Client: My target is a hydrolase from Pseudomonadota, possibly just one domain of it: MTDPRRLLVIEEARGWLGTPYHHMGRVKGAGTDCLMMLAEIYEAADVVPEIEVPFYSPDWHLHRDAERYLEGMMQYACEIEGPPQPGDIALFKFGRCFAHGAIVIEWPRVIHAWYNAGVLYADATQPQLTGRPVRFFDPFV

The starting minibinder is: NITREDIEKALKSMAEVDELMDEVVRRYGGKFTKEVERYLKKLKRRLKRREISDEEFIRRMENLIRVLEKANQ

Folding the sequences together gives this model.
Amino acid sequence: MTDPRRLLVIEEARGWLGTPYHHMGRVKGAGTDCLMMLAEIYEAADVVPEIEVPFYSPDWHLHRDAERYLEGMMQYACEIEGPPQPGDIALFKFGRCFAHGAIVIEWPRVIHAWYNAGVLYADATQPQLTGRPVRFFDPFV
Amino acid sequence: NITREDIEKALKSMAEVDELMDEVVRRYGGKFTKEVERYLKKLKRRLKRREISDEEFIRRMENLIRVLEKANQ
């Protein structure tokens, strides 16, 4: 844990716990999806600037052209090969593309926005996430 | 209730955008008023700078209202 902003990211993410799931929602406590939650949290911790995210449909990950999440991620973060650190991003493959992001708390424990459950802690070894291809990104560089 | 047509009409001027945003806070903010005001301030800034299109502004306003209607039920 070398960047002090990692603690700020984790504290901000905890503040989002219990936020209901809502496609493209960006309002802490009221509604969010996984992409919007990440954008807001890392901005609030001064890790990334305010990020413009264009409209995307709820089923965007079912189309090949929809690796836009991954491409956007690489503008602001570097992919890592080793074990993720607290505050890193875990990006999971759903359907055809890497479309589901989570904030690493202490791998495999994450915080993410899950459809019909909202923002909660999850464990990446549990059935919803286990066995899916996953890539890790360090946004602090 | 605030409709797509109301949002489209407000885009005629920044003063009408301000009035729309005040109405959204009054009607839908509830216990999330501070969070909504922060979000709307950012959205207005991007609209004023032409960093988002009118259509994107409309979509974001519609989404915000749907989120808040559900959150305040």
């Amino acid at each position: 844990m070398t960047d002090p902003r990692r603690l700020l990211v984790i504290e901000e993410a905890r503040g989002w716990l219990g936020t209901p799931y809502h496609h493209m929602g960006r309002v802490k406590g009221a509604g969010t999806d996984c992409l919007m939650m990440l954008a807001e949290i890392y901005e609030a911790a001064d890790v990334v600037p305010e990020i413009e995210v264009p409209f995307y449909s709820p089923d965007w990950h079912l189309h090949r052209d929809a690796e836009r999440y991954l491409e956007g991620m690489m503008q602001y973060a570097c992919e890592i090969e080793g074990p993720p650190q607290p505050g890193d991003i875990a990006l999971f493959k759903f359907g055809r593309c890497f479309a589901h992001g989570a904030i690493v708390i202490e791998w495999p424990r994450v915080i993410h926005a899950w459809y019909n459950a909202g923002v909660l802690y999850a464990d990446a070894t549990q059935p919803q996430l286990t066995g899916r291809p996953v890539r890790f990104f360090d946004p602090f560089v | 209730n605030i409709t797509r047509e109301d949002i489209e009409k407000a885009l005629k001027s920044m003063a009408e955008v301000d009035e729309l945003m005040d109405e959204v806070v009054r009607r839908y903010g509830g216990k999330f008023t501070k969070e909504v005001e922060r979000y709307l301030k950012k959205l207005k800034r991007r609209l004023k700078r032409r960093e988002i299109s009118d259509e994107e502004f409309i979509r974001r306003m519609e989404n915000l209202i749907r989120v808040l209607e559900k959150a305040n039920q």

Consultant: All the structures and outcomes we discuss are computed, not measured.

Client: What happens with Y39K, E56M, V67L and L68F? Binder Tyr39 rests on target Arg26, Glu56 sits near the target's like-charged Glu52, Val67 meets target His22, Ala30 and Gly31, and Leu68 grazes that Ala30.

Consultant: This variant scores below the starting design, which remains our template, the best design so far. Its placement on the target is too uncertain to read contacts from, so no single substitution can be blamed.

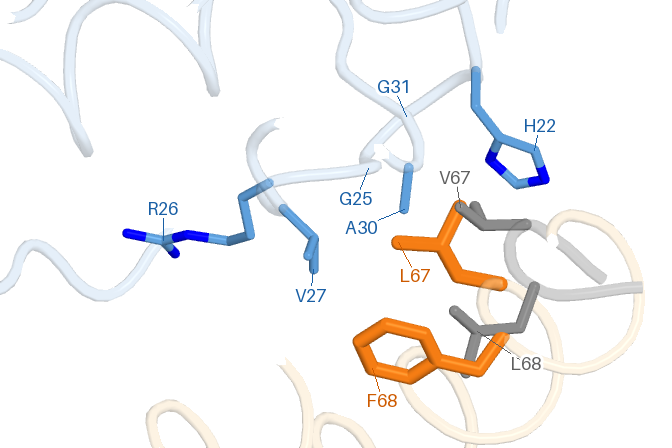
V67L and L68F near target His22, Ala30 and Gly31, with old side chains gray, new ones orange and target residues blue. Dashes in these pictures mark polar contacts in a single prediction; the discussion ignores those that don't recur across predictions.

Client: How about E51K with R59L? Binder Glu51 brushes target Glu52, and Arg59 lies against target Phe55.

Consultant: The pair ranks higher and becomes the template. Lys51 and Leu59 keep the same partners. Leucine plausibly suits an aromatic ring, while lysine removes a negative charge near a glutamate; either could account for the gain.

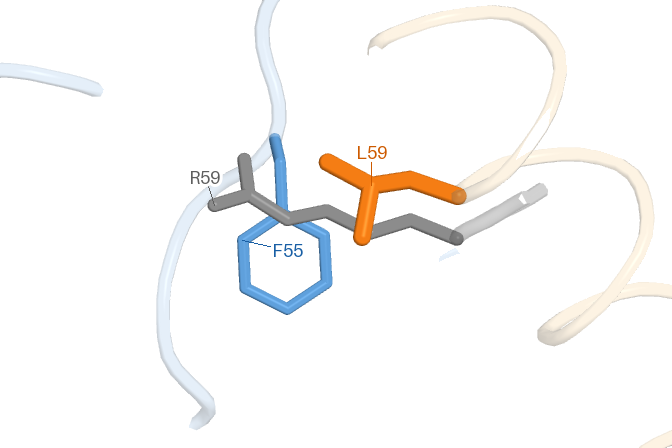
R59L beside target Phe55.

Client: And F32L with L59R? Binder Phe32 covers target Gly29 and Ala30, while Leu59 contacts target Phe55.

Consultant: That is predicted to bind worse, so the template stands. No reliable binding arrangement emerges. Losing the ring at 32 or the leucine at 59 could each weaken nonpolar packing.

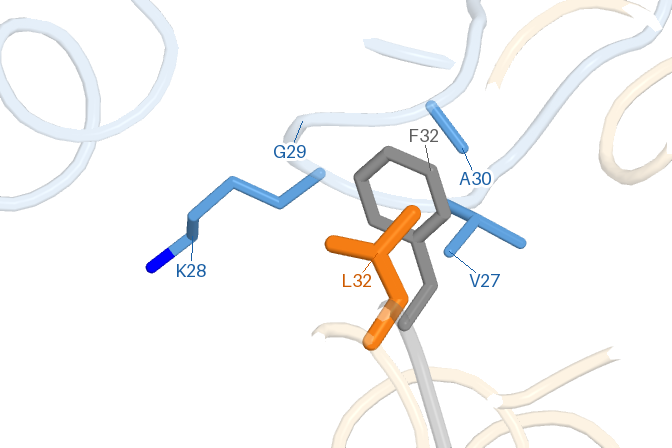
F32L by target residues Val27 through Ala30.

Client: What about E35D and N63I? Binder Glu35 skims target Val27 and Lys28. Asn63 touches target Met24 and hydrogen-bonds to its backbone.

Consultant: Together they score above the template and are carried forward. Asp35 stays peripheral, and Ile63 contacts Met24 without the hydrogen bond. Binder Glu56 also replaces Arg60 in bonding to the backbone of target Val53. A hydrophobic neighbor may suit Met24, though the substitutions aren't separated here.

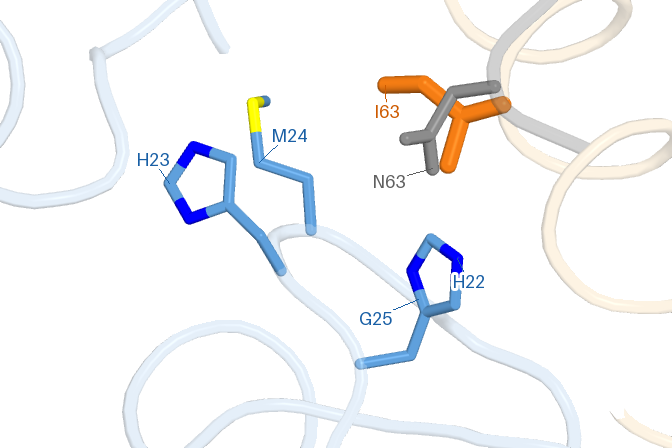
N63I alongside target His22, His23, Met24 and Gly25.

Client: Then D35Q alone? Binder Asp35 makes only slight contact with target Val27 and Lys28.

Consultant: It ranks higher, so Gln35 joins the template. It touches those residues just as lightly, leaving the gain unexplained by the contacts.

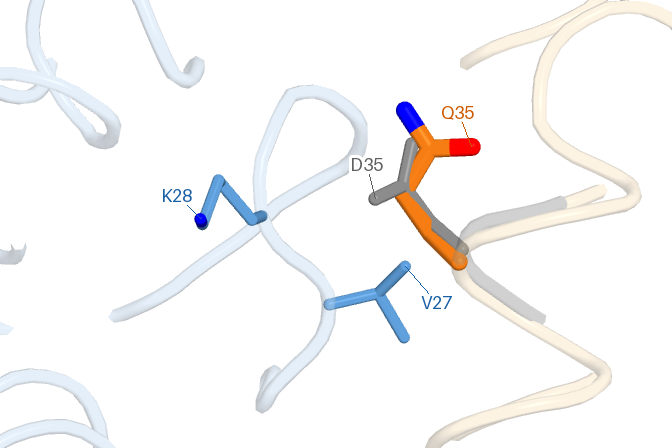
D35Q next to target Val27 and Lys28.

Client: What does R60M do? Binder Arg60 is close to target Arg26, another positive charge.

Consultant: The variant scores below the template and is dropped. Met60 only grazes target Met24, Val53, Pro54 and Phe55. Binder Glu56 loses its backbone bond to Val53, although Lys42 gains a salt bridge to target Glu43 and Ile63 reaches Phe55. Relieving the repulsion seems insufficient when the methionine packs so loosely.

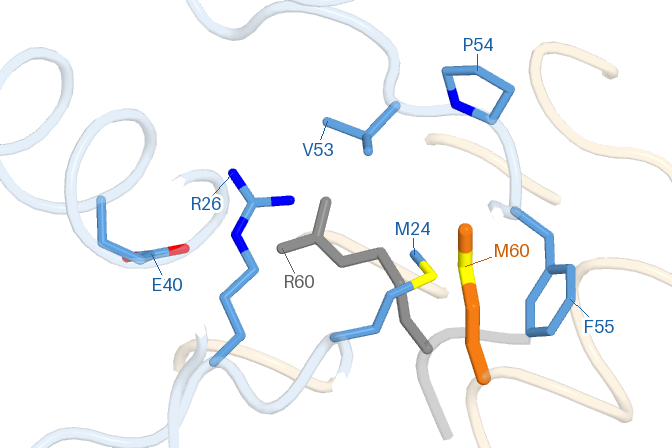
R60M amid target Met24, Arg26, Val53, Pro54 and Phe55.

Client: Consider F32Y, K34G, K42R and R46M. Binder Phe32 lies on target Gly29 and Ala30, and Lys34 has no lasting partner. Lys42 forms a salt bridge with target Glu40, and Arg46 with target Glu50.

Consultant: This set is predicted to bind better and makes the new template. Tyr32 adds target Val27, while binder Gln35 settles against Val27 and Lys28, bonding to the Lys28 backbone. Arg42 bridges target Glu43 and Glu50, despite nearby target Arg26. Met46 just brushes target Glu52, and Gly34 stays clear. A closer fit to the target's Val27 loop may contribute, but the credit belongs to the group.

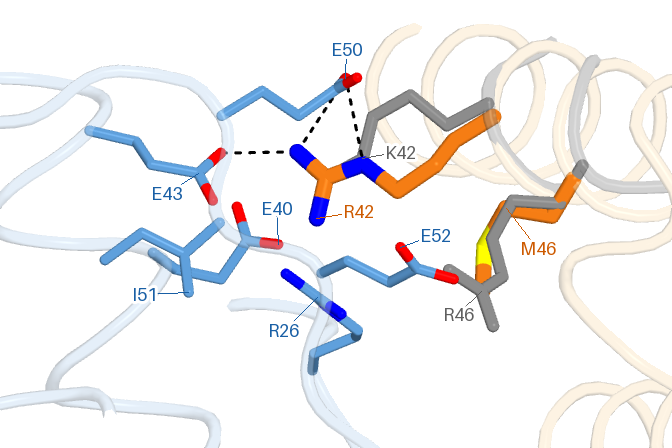
K42R and R46M near target Glu40, Glu43, Glu50 and Glu52, with the old binder superimposed on the new pose.

Client: What if R38K accompanies R60M? Binder Arg38 pairs with target Glu40. Arg60 now touches target Phe55 and bonds to the Val53 backbone, still near target Arg26.

Consultant: The combination ranks higher, and both are kept. Lys38 bridges target Glu40 and Glu43, and Met60 now nestles against target Met24, Pro54 and Phe55. Binder Met46 reaches target Val53, and Arg49 pairs with target Glu52. Since R60M alone lost ground earlier, either Lys38 supplies the benefit or methionine needs these altered surroundings to pack well.

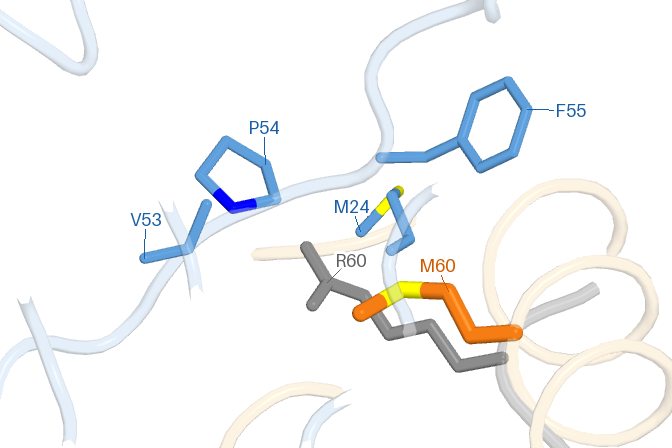
R60M among target Met24, Val53, Pro54 and Phe55.

Client: How do G29A and I63N fare? Binder Gly29 makes no regular contact, while Ile63 sits against target Met24 and Phe55.

Consultant: They score far below the template and are discarded. Ala29 stays off the target. Asn63 hydrogen-bonds to target His22 and the His23 backbone but gives up the hydrophobic contacts. Alongside the earlier N63I result, this suggests packing matters more here than hydrogen bonds, although replacing the glycine might also disturb the binder's fold.

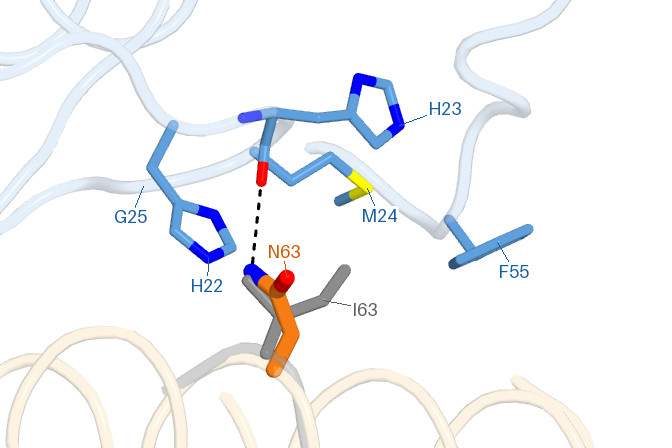
I63N near target His22, His23, Met24 and Phe55.

Client: Take Y32H, I52W, M60V and L64M. Binder Tyr32 covers target Val27, Gly29 and Ala30, and Ile52 meets target Pro54. Met60 contacts target Met24, Pro54 and Phe55, while Leu64 skims Val27.

Consultant: Predicted binding is far worse, so none is kept. The binder's position on the target becomes uncertain. Several nonpolar contacts change size or polarity at once, which may spoil the fit, but the culprit is unclear.

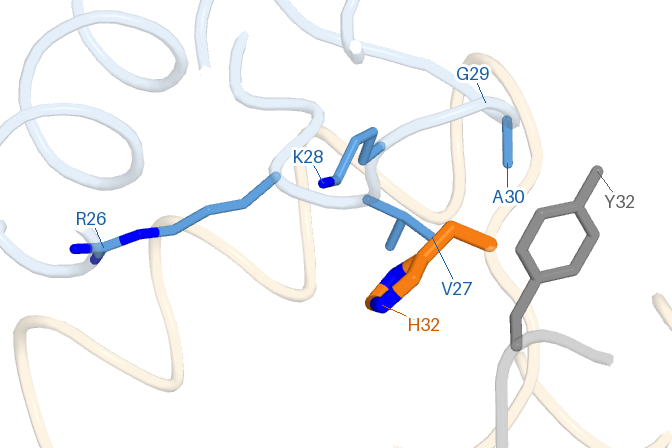
Y32H by target Val27, Gly29 and Ala30, with the variant overlaid on the earlier design's pose.

Client: And Y39E by itself? Binder Tyr39 leans on target Arg26.

Consultant: It scores above the template and takes its place. Glu39 only lightly touches Arg26, with no salt bridge. Binder Arg42 gains contact with target Glu52 and loses its bridge to Glu43. A negative charge near both arginines may be favorable, though the contacts don't establish that.

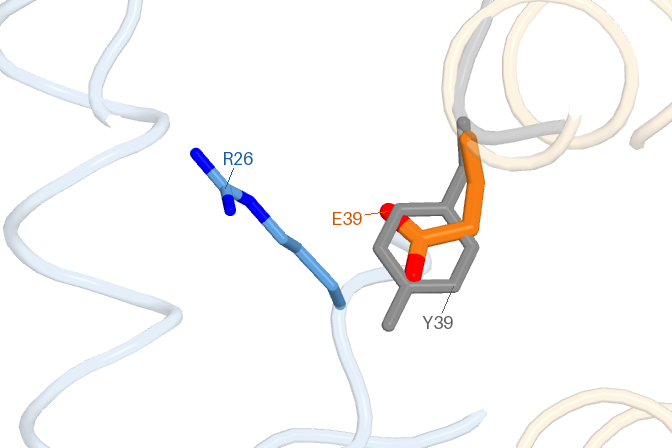
Y39E beside target Arg26.

Client: What of M46N, K51N, V67T and A71D? Binder Met46 rests on target Glu52 and Val53. Lys51 now touches target Pro54 and holds Glu52 by a salt bridge and a backbone bond. Val67 meets target His22 and Ala30, and Ala71 shares that Ala30.

Consultant: This variant ranks far lower, leaving the template unchanged. Both asparagines merely brush Glu52, Thr67 trades His22 for target Val27 and Gly31, and Asp71 loses steady contact. Binder Ile52 and Glu56 also leave target Pro54 and Phe55. Putting polar groups at several packing sites probably contributes.

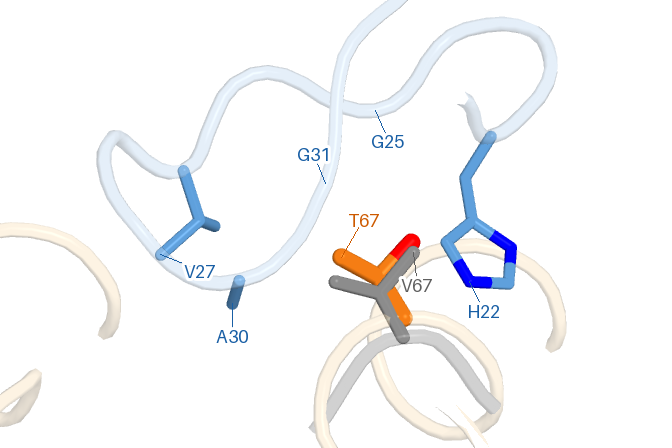
V67T near target His22, Val27, Ala30 and Gly31.

Client: How about K51T and R66S? Binder Lys51 engages target Glu52 and Pro54, and Arg66 grazes target His22.

Consultant: They rank about level with the template, which stays. Thr51 keeps only faint contact, while Ser66 hydrogen-bonds to His22. Either the lysine's interactions are dispensable or the new ones compensate.

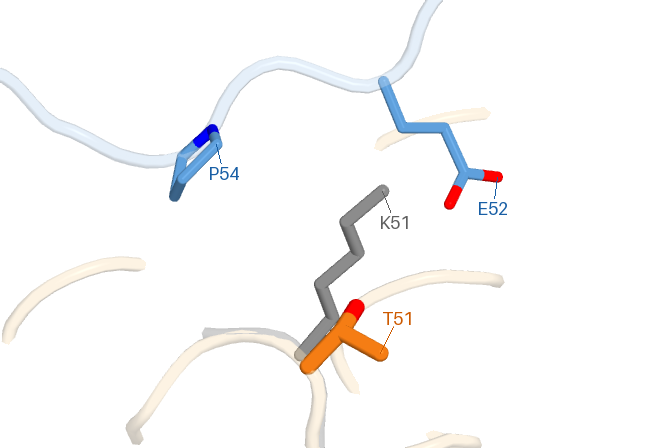
K51T next to target Glu52 and Pro54.

Client: Suppose we combine R45Q, L59F, M60S and K70Q. Binder Arg45 bridges target Glu50 and Glu52, and Leu59 touches target Phe55. Met60 lies against target Met24, Pro54 and Phe55, and Lys70 brushes target His22.

Consultant: The result scores far below the template and is set aside. The binder shifts: Gln45 and Ser60 have no stable partners, Phe59 moves to target Pro58, and Gln70 stays marginal. Binder Glu39 gains a salt bridge to target Arg26 but approaches the like-charged Glu40. Lost packing around Phe55 is a plausible cause, though not an isolated one.

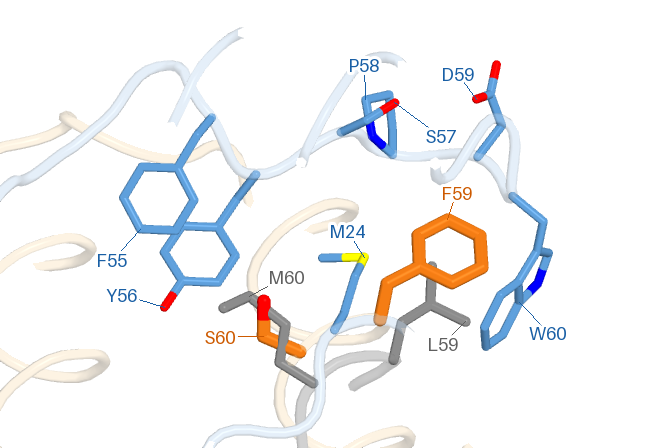
L59F and M60S around target Met24, Phe55 and Pro58.

Client: What about just R45H, where binder Arg45 has those salt bridges to target Glu50 and Glu52?

Consultant: Predicted binding is essentially unchanged, and the template keeps Arg45. His45 only skims Glu52, so those bridges appear to add little, perhaps because other basic binder residues already serve both glutamates.

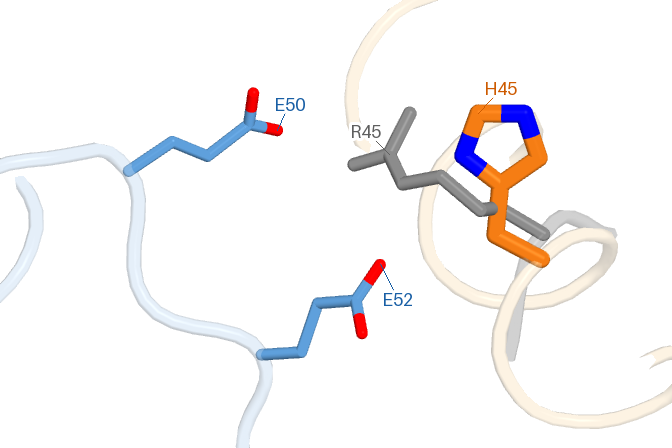
R45H facing target Glu50 and Glu52.

Client: And Q35Y with K51N? Binder Gln35 contacts target Val27 and Lys28, bonding to the latter's backbone. Lys51 holds target Glu52 and Pro54.

Consultant: The pair scores about the same and isn't adopted. Tyr35 loses the hydrogen bond but extends to target Trp16 and Glu40, while Asn51 hardly touches its partners. Broader packing may offset the lost bonds, or position 51 may simply be tolerant.

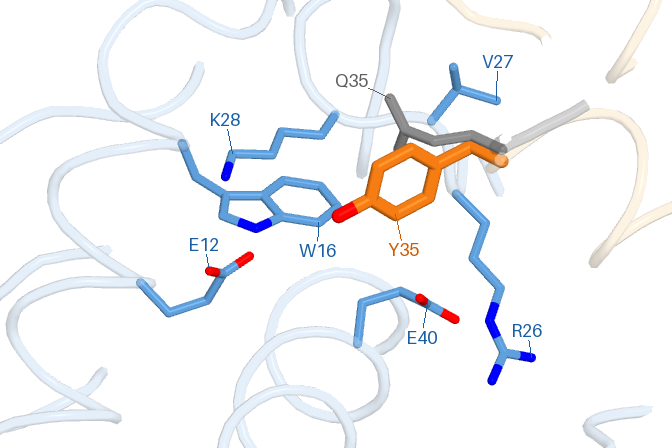
Q35Y among target Trp16, Val27, Lys28 and Glu40.

Client: What does Y32V do? Binder Tyr32 spans target Val27, Gly29 and Ala30.

Consultant: It ranks lower, so tyrosine stays. Val32 retains only Val27. As the sole substitution, it suggests that a large ring is useful for reaching across Gly29 and Ala30, whose small size leaves the loop's backbone accessible.

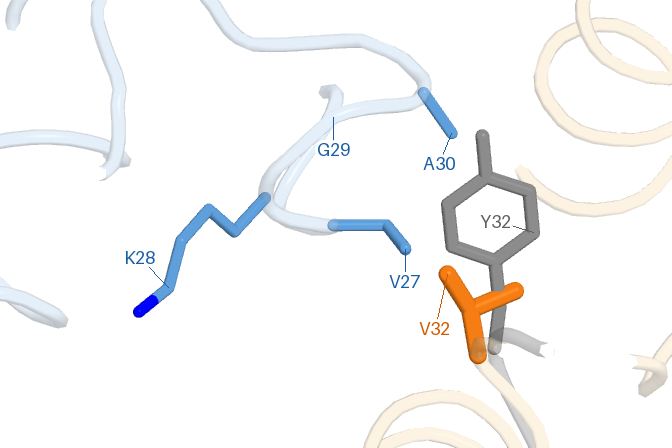
Y32V beside target Val27, Gly29 and Ala30.

Client: How do R45N and V67A compare? Binder Arg45 pairs with target Glu50 and Glu52, and Val67 sits on target His22 and Ala30.

Consultant: They are predicted to bind worse and aren't retained. Asn45 grazes Glu52, and Ala67 keeps His22 but loses Ala30. Because histidine was tolerated at 45, the smaller side chain at 67 is the likelier cause, although asparagine need not behave like histidine.

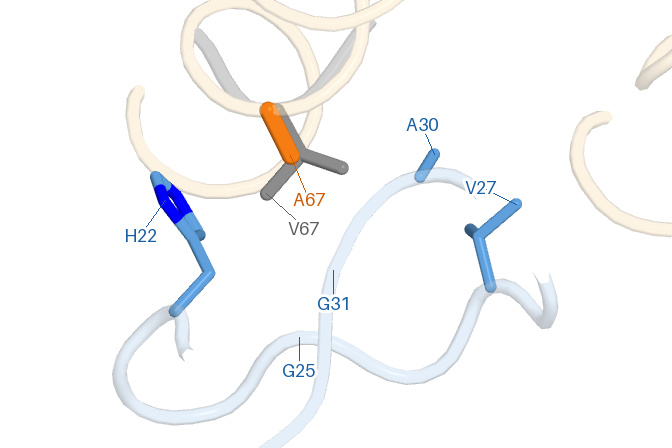
V67A near target His22 and Ala30.

Client: Which design comes out best overall?

Consultant: The template established by Y39E. It ranks far higher than the start and has a confidently predicted interface. It carries F32Y, K34G, E35Q, R38K, Y39E, K42R, R46M, E51K, R59L, R60M and N63I.

Its sequence is: NITREDIEKALKSMAEVDELMDEVVRRYGGKYTGQVEKELKRLKRMLKRRKISDEEFILMMEILIRVLEKANQ

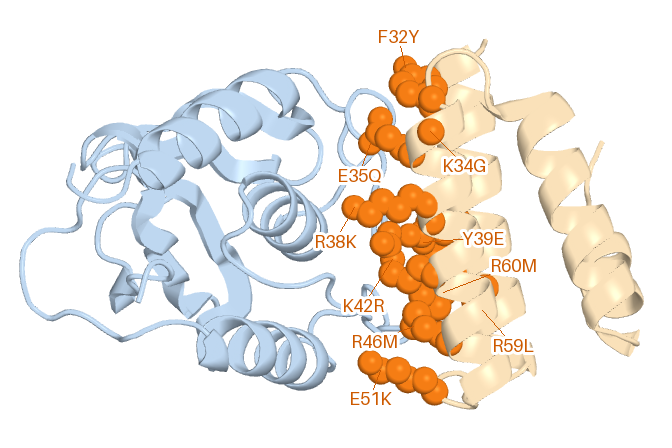
The final complex, with the target pale blue, the binder pale orange and side chains that differ from the start as orange spheres.

Client: So what does this target want from a binder?

Consultant: The predictions favor hydrophobic side chains over target Met24, Pro54 and Phe55, supplied by binder Leu59, Met60 and Ile63, with Ile52 alongside. Methionine at 60 seems to depend on its surroundings.

On the target's loop from Val27 to Ala30, they favor an aromatic residue at binder position 32, with Gln35 bonding to the Lys28 backbone. Modest nonpolar residues, Val67 and Ala71, complete the cover of Ala30.

The target's Glu40, Glu43, Glu50 and Glu52 are met by basic binder residues at 38, 42 and 49, though those at 45 and 51 look replaceable. Near target Arg26, glutamate is preferred to tyrosine at binder position 39.

The predictions argue against shrinking position 32 and, less directly because those substitutions came in groups, against small or polar residues at 60, 63 and 67. Above all, they discourage trading hydrophobic packing for an extra hydrogen bond or salt bridge.